# Designing a minibinder for a fungal IF5A protein

The target is a protein containing the C-terminal domain of translation elongation factor IF5A, from an unclassified Pseudogymnoascus fungus. The site spans several strands, their neighboring loops and the end of a helix, and it carries several acidic side chains.

Target sequence: MEASELKKGHYVLMNGRPYEVVEVSPQHGSVDLVFIDLFTGSPLKYQASSGDYFNLTDVVKKDYSFSYIQDDLLHLVGSDGTENNNLKVPEGELGQKIREYEEAGTDILITVLSAVGTSMEAPVHVRQA

Starting design, a minibinder of 84 residues: NPPKYDEDLTEEEKREREERGMDFRRSFRKLRHQFRQDPENEEIKQELFDLLDDLGDFVEEYPDFEPAKRIFDHIKDFVEKISQ

Backbone model:
């Protein structure tokens, strides 16, 4: 998709990483863009020529029931009974909240984000079940 | 009852098995929290032993249900540590 066609809410792959378009400011012959890295939440300001090409992608969110933490890994179970035990407890506020819920024995759901066409996935949200 | 394998289960039976697995996880989380608050409580220790026994029966009932084996091993390790 050309930069001139990008809109807020589009997802793009750049260097194998997924971003959300959160601002689009058309200019003379260019487009000022703000992306959010979907896994880190970090903003990225980018000026593109109007004809620059971006690869669109989709994202998948899946809610998992939390089981326990072992060896710094989240042990997660989907509603279909499948396991995901491959994700580290995230750093920062999200990881701190998950550990607090684990200590309290609270039944929680963890939302895992994955980008279509990549092997990238990570926890992005936690809530009480 | 004889062991039940995935190929022999209906989709409804698979969902019921999965819900039972989740109930074991929820029960363990509650009991572990209670144990951490009162480590000398022999009633909580007994409930943990009973939970592990019931989970062992569940694992034997569904021998190819790997998620149950993993939580069984985790709880067994926890119970062994608190019994030392």
């Amino acid at each position: 998709m050309e930069a001139s066609e990008l809109k807020k809410g589009h997802y793009v792959l750049m260097n194998g990483r997924p971003y959300e378009v959160v601002e689009v400011s058309p200019q003379h012959g260019s487009v000022d863009l703000v992306f959010i890295d979907l896994f880190t939440g970090s903003p990225l300001k980018y000026q593109a020529s109007s004809g620059d090409y971006f690869n669109l992608t989709d994202v998948v969110k899946k809610d998992y029931s939390f089981s326990y933490i072992q060896d710094d890994l989240l042990h997660l179970v989907g509603s279909d009974g499948t396991e995901n035990n491959n994700l580290k407890v995230p750093e920062g506020e999200l990881g701190q909240k998950i550990r607090e819920y684990e200590e309290a024995g609270t039944d929680i759901l963890i939302t895992v984000l994955s980008a279509v066409g990549t092997s990238m996935e990570a926890p992005v949200h936690v809530r009480q079940a | 009852n004889p062991p039940k394998y995935d190929e022999d289960l209906t989709e409804e039976e698979k969902r019921e098995r999965e819900e039972r697995g989740m109930d074991f996880r929820r029960s363990f989380r509650k009991l572990r929290h209670q144990f951490r608050q009162d480590p000398e409580n022999e009633e909580i220790k007994q409930e943990l032993f009973d939970l592990l026994d019931d989970l062992g029966d569940f694992v034997e009932e569904y021998p190819d249900f790997e998620p149950a084996k993993r939580i069984f091993d985790h709880i067994k390790d926890f119970v062994e540590k608190i019994s030392q």

The binder meets this site with its first helix, at positions between 18 and 36, and its third, between 67 and 74. Every structure and change in binding described here is a computer prediction, with nothing measured. Each round edits the best design so far, called the reference, and is judged against it.

## Round 1: R36E+R70L+I71F

The binder's Arg36 forms salt bridges with target Glu102 and Glu103, its Arg70 pairs with target Glu83, and its Ile71 rests against target Tyr68. What happens when one charge is reversed, another is removed and the isoleucine becomes aromatic?

Result: The combination is computed to be strongly unfavorable, and the binder can no longer be placed reliably. Losing two positive charges beside glutamates is a likely cause, although the edits cannot be separated.

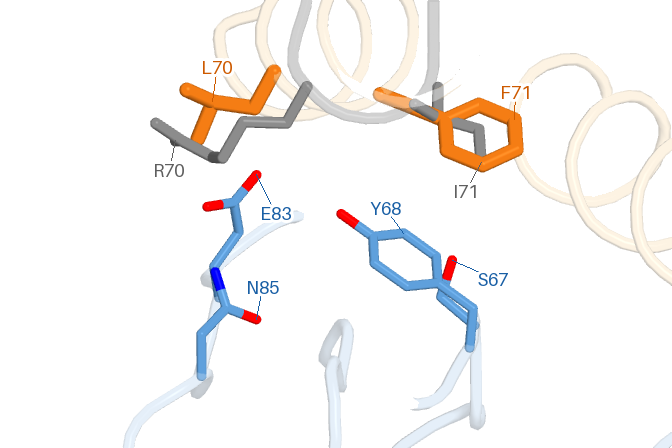
R70L+I71F near target Tyr68 and Glu83, with old side chains in gray, new ones in orange and target residues in blue. In every panel, a dashed line is a polar contact in that particular model; the text goes by what most predictions agree on, which may be fewer bonds.

## Round 2: M22Q+R32K+H33W

Binder Met22 lies against target Ser65 and Val77, binder Arg32 pairs with target Glu102, and binder His33 hydrogen-bonds to the target backbone at Glu103 and Ala104. How do glutamine, lysine and tryptophan fare in their places?

Result: Together they are computed to be highly unfavorable, leaving no dependable bound arrangement. Lysine keeps the charge, but its different geometry, the polarity at 22 or the bulk at 33 could each be responsible.

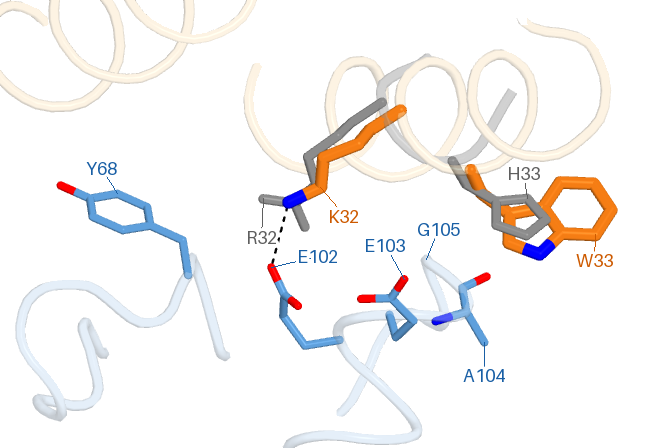
R32K+H33W beside target Glu102, Glu103 and Ala104.

## Round 3: R26Y+R32Y+R36N

Binder Arg26 forms a salt bridge with target Asp107, while binder Arg32 and Arg36 engage the glutamates of the target's helix. What if all three become neutral side chains that can still hydrogen-bond?

Result: The change is computed to be very unfavorable, and the binder's position becomes uncertain. This acidic patch probably needs some positive charge opposite it, though the round does not say where.

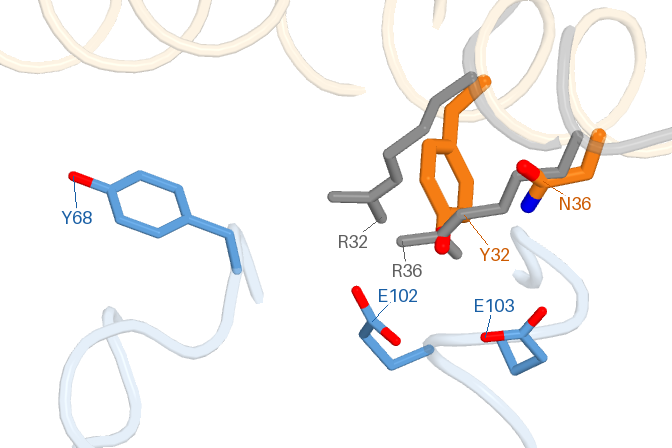
R32Y+R36N overlaid on the reference pose, near target Tyr68, Glu102 and Glu103.

## Round 4: M22N+R25N+R36Y

The binder's Met22 and Arg25 both touch target Val77, its Arg25 also hydrogen-bonds to target Ser67, and its Arg36 pairs with two target glutamates. What do two asparagines and a tyrosine do here?

Result: This set is computed to be unfavorable, with no trustworthy placement on the target. The asparagines may be too short to reach the strands, and the lost charge may also contribute.

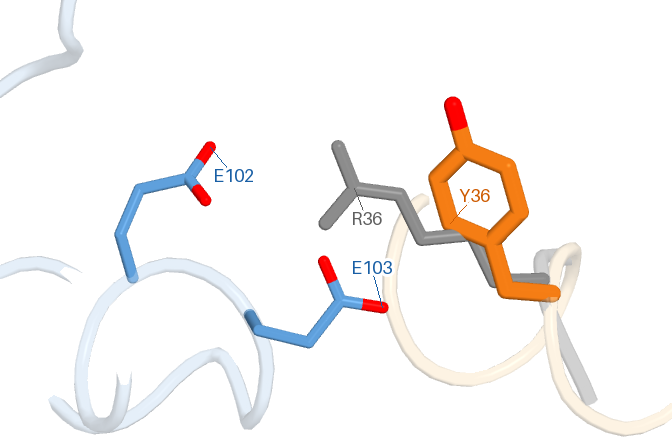
R36Y superimposed on the reference pose, beside target Glu102 and Glu103.

## Round 5: R29M

Binder Arg29 touches three target residues: it hydrogen-bonds to the backbone of Phe66, leans on Gly105 and forms a salt bridge with Asp107. How does methionine, also long and flexible, compare?

Result: Methionine is computed to be unfavorable, and no well-defined complex emerges. It can supply neither the charge nor the hydrogen-bond donors, which suggests that arginine's polar tip matters here.

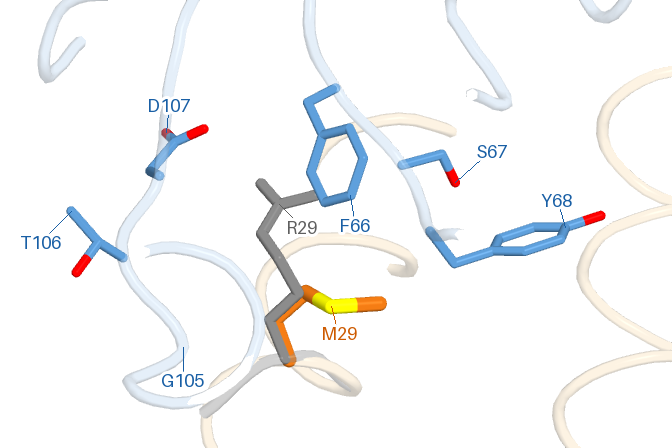
R29M overlaid on the reference pose, among target Phe66, Gly105 and Asp107.

## Round 6: R26S

Binder Arg26 also forms a salt bridge with target Asp107. What follows from shrinking it to serine?

Result: The edit is computed to be favorable, and R26S joins the reference. Ser26 hydrogen-bonds to target Asp107, while binder Arg29 gains packing against target Phe66. A small polar residue may satisfy the aspartate while leaving the neighboring arginine more room.

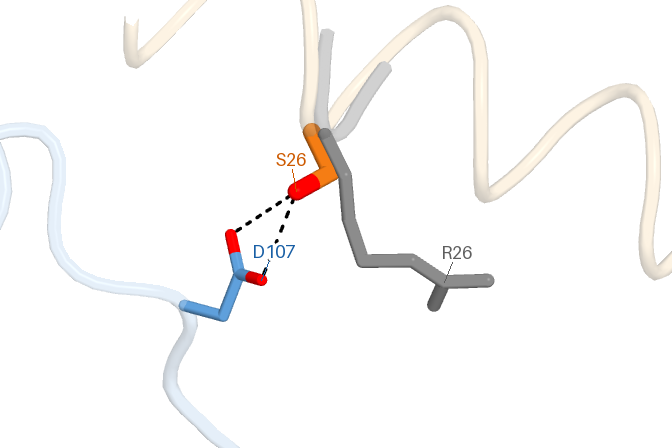
R26S next to target Asp107.

## Round 7: H74F

On the third helix, binder His74 sits against target Tyr68 and hydrogen-bonds to target Gln70. What is the effect of a nonpolar ring?

Result: The swap is computed to be roughly neutral, so the reference keeps histidine. Phe74 contacts both target residues, and its packing perhaps offsets the missing hydrogen bond.

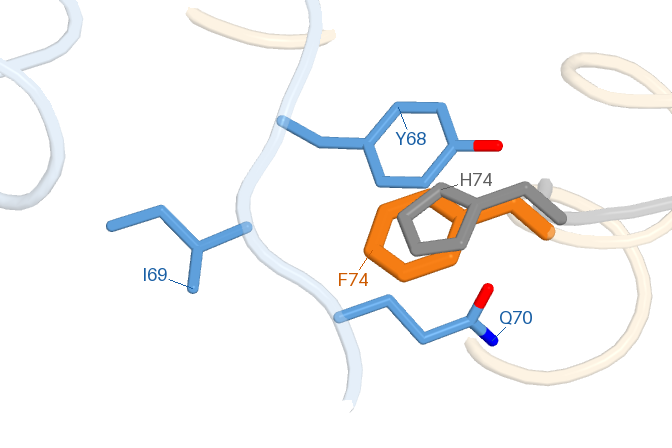
H74F with target Tyr68, Ile69 and Gln70.

## Round 8: R25W

Binder Arg25 lies along target Ser67 and hydrogen-bonds to it. How does tryptophan's broad ring suit this stretch of strand?

Result: Tryptophan is computed to be strongly unfavorable, and the binder finds no convincing position. A rigid, bulky ring may not fit where a slender, charged chain does.

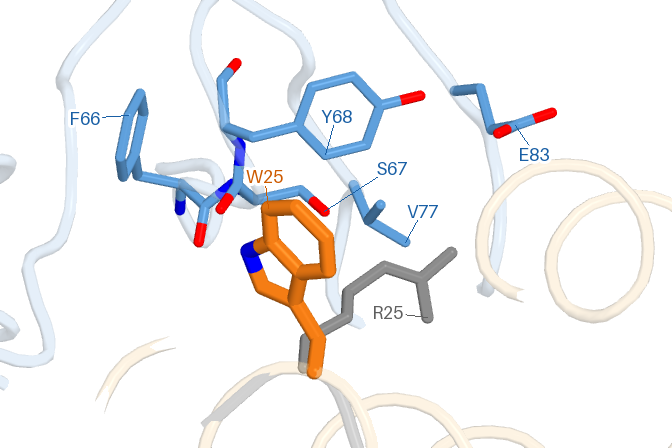
R25W placed on the reference pose, near target Ser67 and Val77.

## Round 9: S26H+R32H+P67Y

Binder Ser26 hydrogen-bonds to target Asp107, binder Arg32 pairs with target Glu102, and binder Pro67 touches target Glu83. What comes of putting aromatic rings at all three?

Result: The trio is computed to be unfavorable, and the binder shifts. Its His26 only grazes target Asp107, its His32 moves to target Tyr68, and its Tyr67 meets the target loop from Ser79 to Gly81. Other contacts form too, but they apparently fail to repay the losses, which include binder Arg25's hydrogen bond to target Ser67.

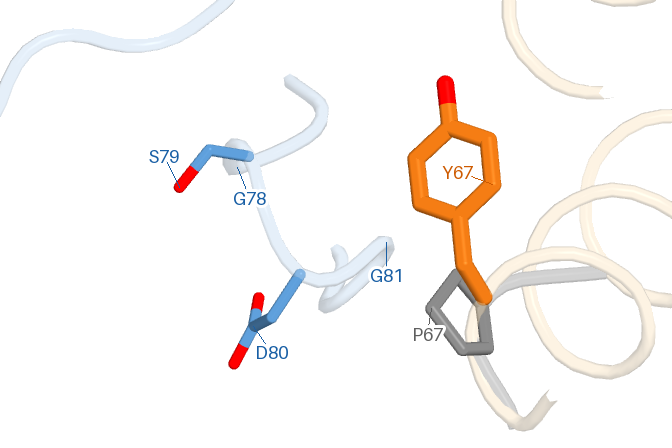
P67Y near target Ser79, Asp80 and Gly81, with the earlier binder overlaid on the new pose.

## Round 10: S26L

Binder Ser26 offers its hydroxyl to target Asp107. What if leucine takes its place?

Result: Leucine is computed to be highly unfavorable, and the complex is no longer reliably predicted. A larger, greasy side chain probably crowds the aspartate while giving it no hydrogen bond.

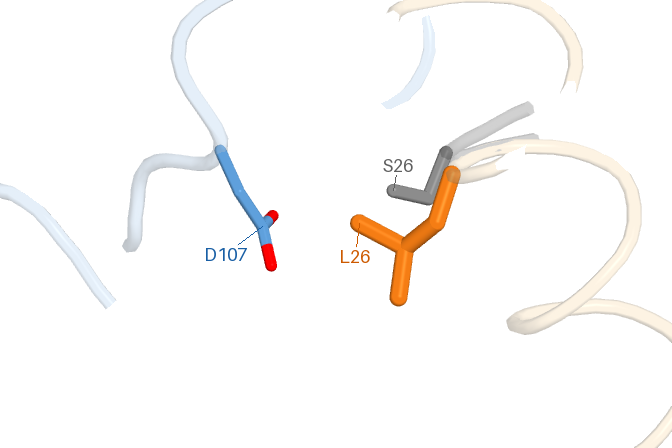
S26L opposite target Asp107.

## Round 11: E18Y+I75V+S83T

Binder Glu18 touches target Gly81, whereas binder Ile75 and Ser83 make no lasting contact with the target. How does a tyrosine at 18 fare alongside two conservative edits?

Result: The set is computed to be favorable, and all three edits enter the reference. Tyr18 hydrogen-bonds to target Ser65 and covers target Val77, Gly78 and Ser79. Binder Val75 and Thr83 still lack steady contacts, so tyrosine is the plausible contributor, though this round does not isolate it.

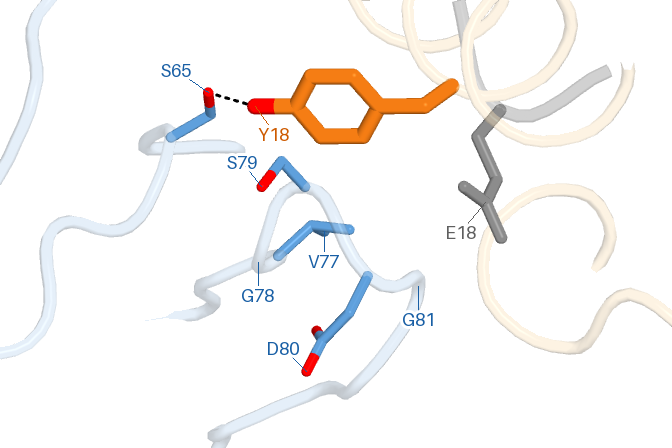
E18Y with target Ser65 and the stretch from Val77 to Gly81.

## Round 12: Y18E+P67R+H74F

Binder Tyr18 spans target Ser65 and Val77 to Ser79, binder Pro67 meets target Glu83, and binder His74 contacts target Tyr68 and Gln70. What happens with glutamate, arginine and phenylalanine, respectively?

Result: This variant is computed to be very unfavorable, with no credible docking position. Since H74F alone is about neutral in round 7, suspicion falls on losing the tyrosine, replacing the rigid proline, or both.

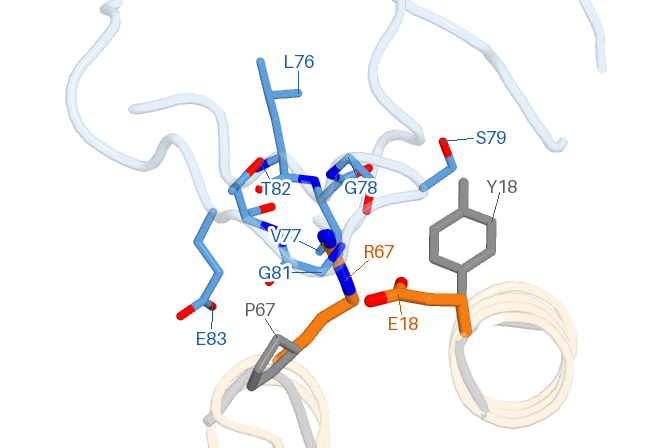
Y18E+P67R overlaid on the reference pose, near target Val77, Gly81 and Glu83.

## Round 13: R36Y

In the current reference, binder Arg36 forms a salt bridge with target Glu103. What does tyrosine do here as the only edit?

Result: On its own, R36Y is computed to be strongly unfavorable. Tyr36 keeps no consistent contact with the target, so the salt bridge seems to be given up for nothing in return.

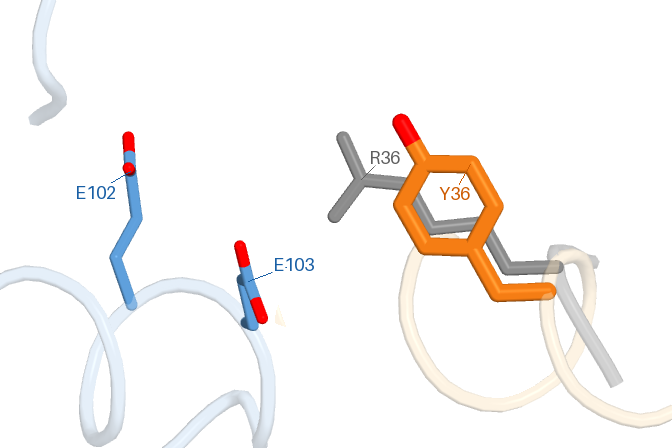
R36Y beside target Glu102 and Glu103.

## Round 14: H74F

Binder His74 still rests on target Tyr68 and hydrogen-bonds to target Gln70. How does phenylalanine compare now that the reference includes E18Y+I75V+S83T?

Result: Again it is computed to be about neutral, and it is not kept. Phe74 lies against both target residues, while binder Arg32 loses its hydrogen bond to the backbone of target Glu102. Either ring appears adequate at 74.

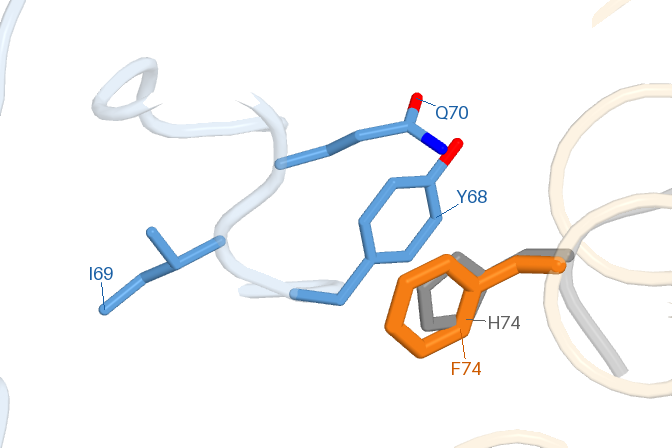
H74F facing target Tyr68 and Gln70.

## Round 15: R32Q

Binder Arg32 holds target Glu102 through both a salt bridge and a backbone hydrogen bond. What changes with glutamine, which is polar but uncharged?

Result: Glutamine is computed to be unfavorable and scarcely reaches target Glu102. Binder Arg36 picks up a salt bridge to that glutamate, while binder Met22 loses contact with target Val77. Position 32 likely needs arginine's length and charge even when a neighbor steps in.

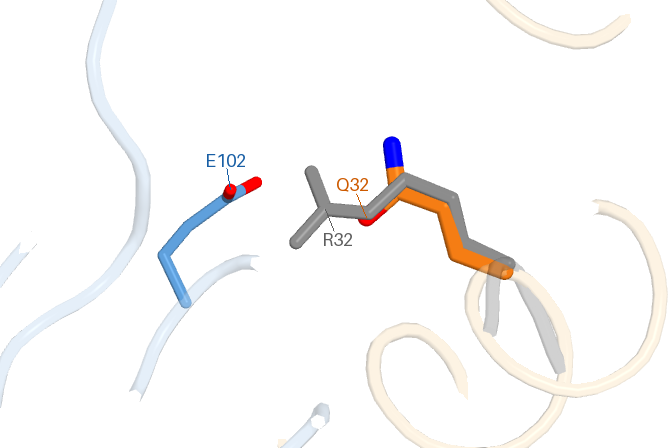
R32Q next to target Glu102.

## Round 16: R25H

Binder Arg25 contacts target Ser67 through packing and a hydrogen bond. How does histidine perform in that role?

Result: The edit is computed to be highly unfavorable, although His25 retains both interactions. The contacts do not explain this. Arginine's charge or flexibility may matter, which would also fit the tryptophan outcome.

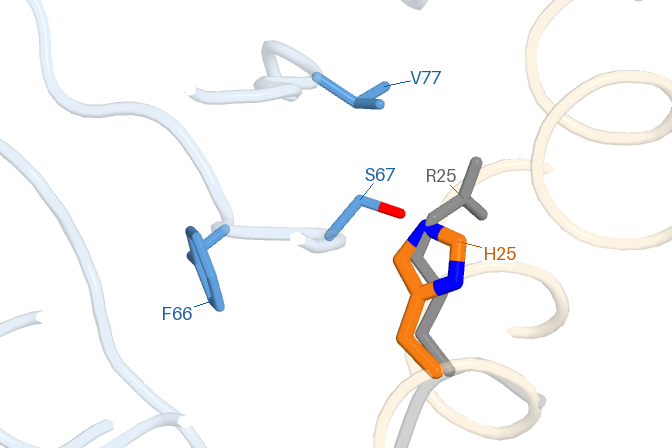
R25H with target Phe66, Ser67 and Val77.

## Round 17: R36W

Binder Arg36 pairs its charge with target Glu103. What is the effect of offering tryptophan's large surface instead?

Result: That exchange is computed to be strongly unfavorable. Trp36 does lie against target Glu103; elsewhere, binder Tyr18 gains packing with target Ser65 and binder Met22 leaves target Val77. As with tyrosine, an aromatic ring seems a poor substitute for charge here.

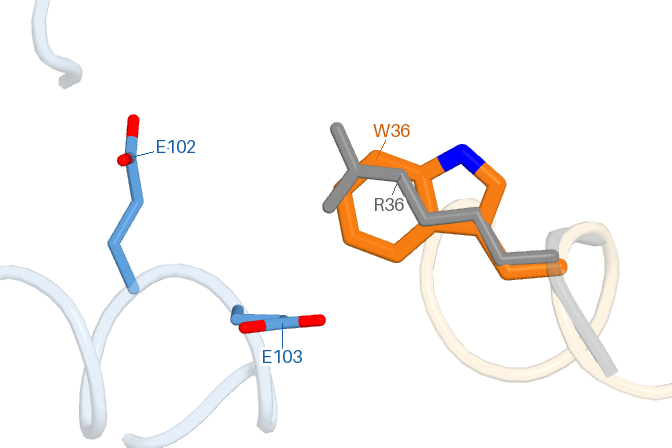
R36W near target Glu102 and Glu103.

## Round 18: I71Y

Binder Ile71 sits against the ring of target Tyr68. What happens when it too becomes tyrosine?

Result: Tyrosine is computed to be favorable, and I71Y is carried into the reference. Its partner is still target Tyr68, so the contacts alone give no clear reason. Two aromatic rings may simply share more surface.

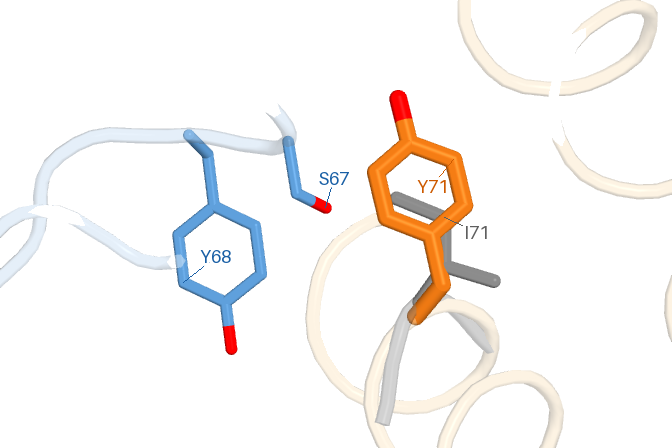
I71Y beside target Ser67 and Tyr68.

## Round 19: Y18E

Binder Tyr18 hydrogen-bonds to target Ser65 and lies across target Val77, Gly78 and Ser79. What follows if only this position returns to glutamate?

Result: The reversal is computed to be very unfavorable. Glu18 touches only target Gly81, and new packing between binder Arg36 and target Glu103 does not compensate. This isolates the tyrosine's value, which probably comes from its ring and hydroxyl together.

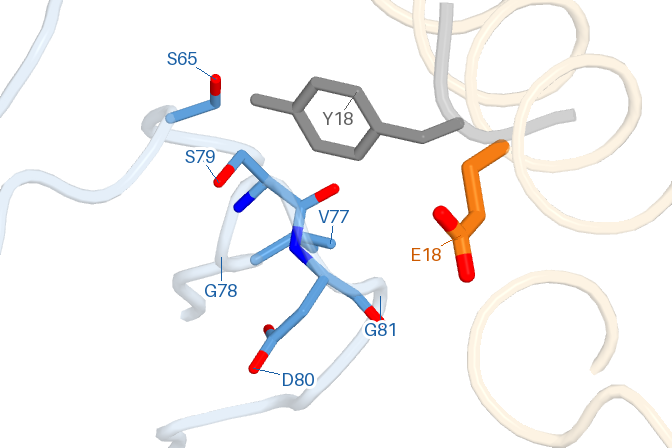
Y18E with target Ser65, Val77, Ser79 and Gly81.

## What this target wants from a binder

The best design is the one from round 18, carrying E18Y+R26S+I71Y+I75V+S83T. It is computed to be far more favorable than the start, and its interface is predicted with confidence.

Final sequence: NPPKYDEDLTEEEKRERYERGMDFRSSFRKLRHQFRQDPENEEIKQELFDLLDDLGDFVEEYPDFEPAKRYFDHVKDFVEKITQ

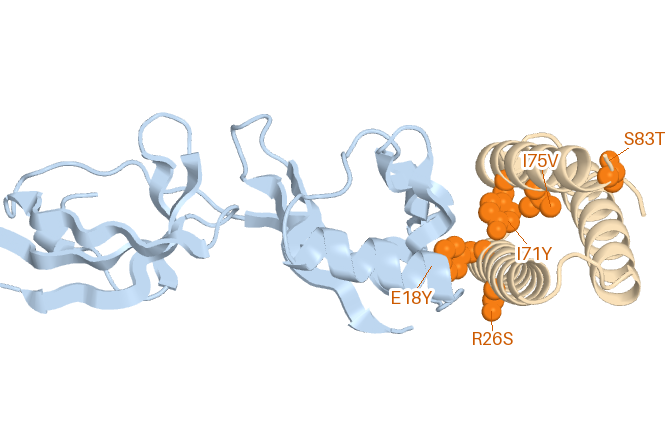
The final complex, with the target in pale blue, the binder in pale orange and side chains that differ from the start as orange spheres.

On the binder's first helix, the predictions favor arginines at 29, 32 and 36, facing target Asp107, Glu102 and Glu103, respectively, and another at 25 along target Ser67. Position 26 does best with a small hydrogen-bonding serine, even though arginine can form a salt bridge there. Binder Met22, His33, Pro67 and Arg70 also contact the target, but none is tested alone.

The predictions also favor rings against the target's strands: tyrosine at binder position 18 over target Val77, tyrosine at 71 against target Tyr68, and either histidine or phenylalanine at 74. They argue against aromatic side chains at binder positions 25 and 36, uncharged replacements at 29 and 32, leucine at 26 and glutamate at 18.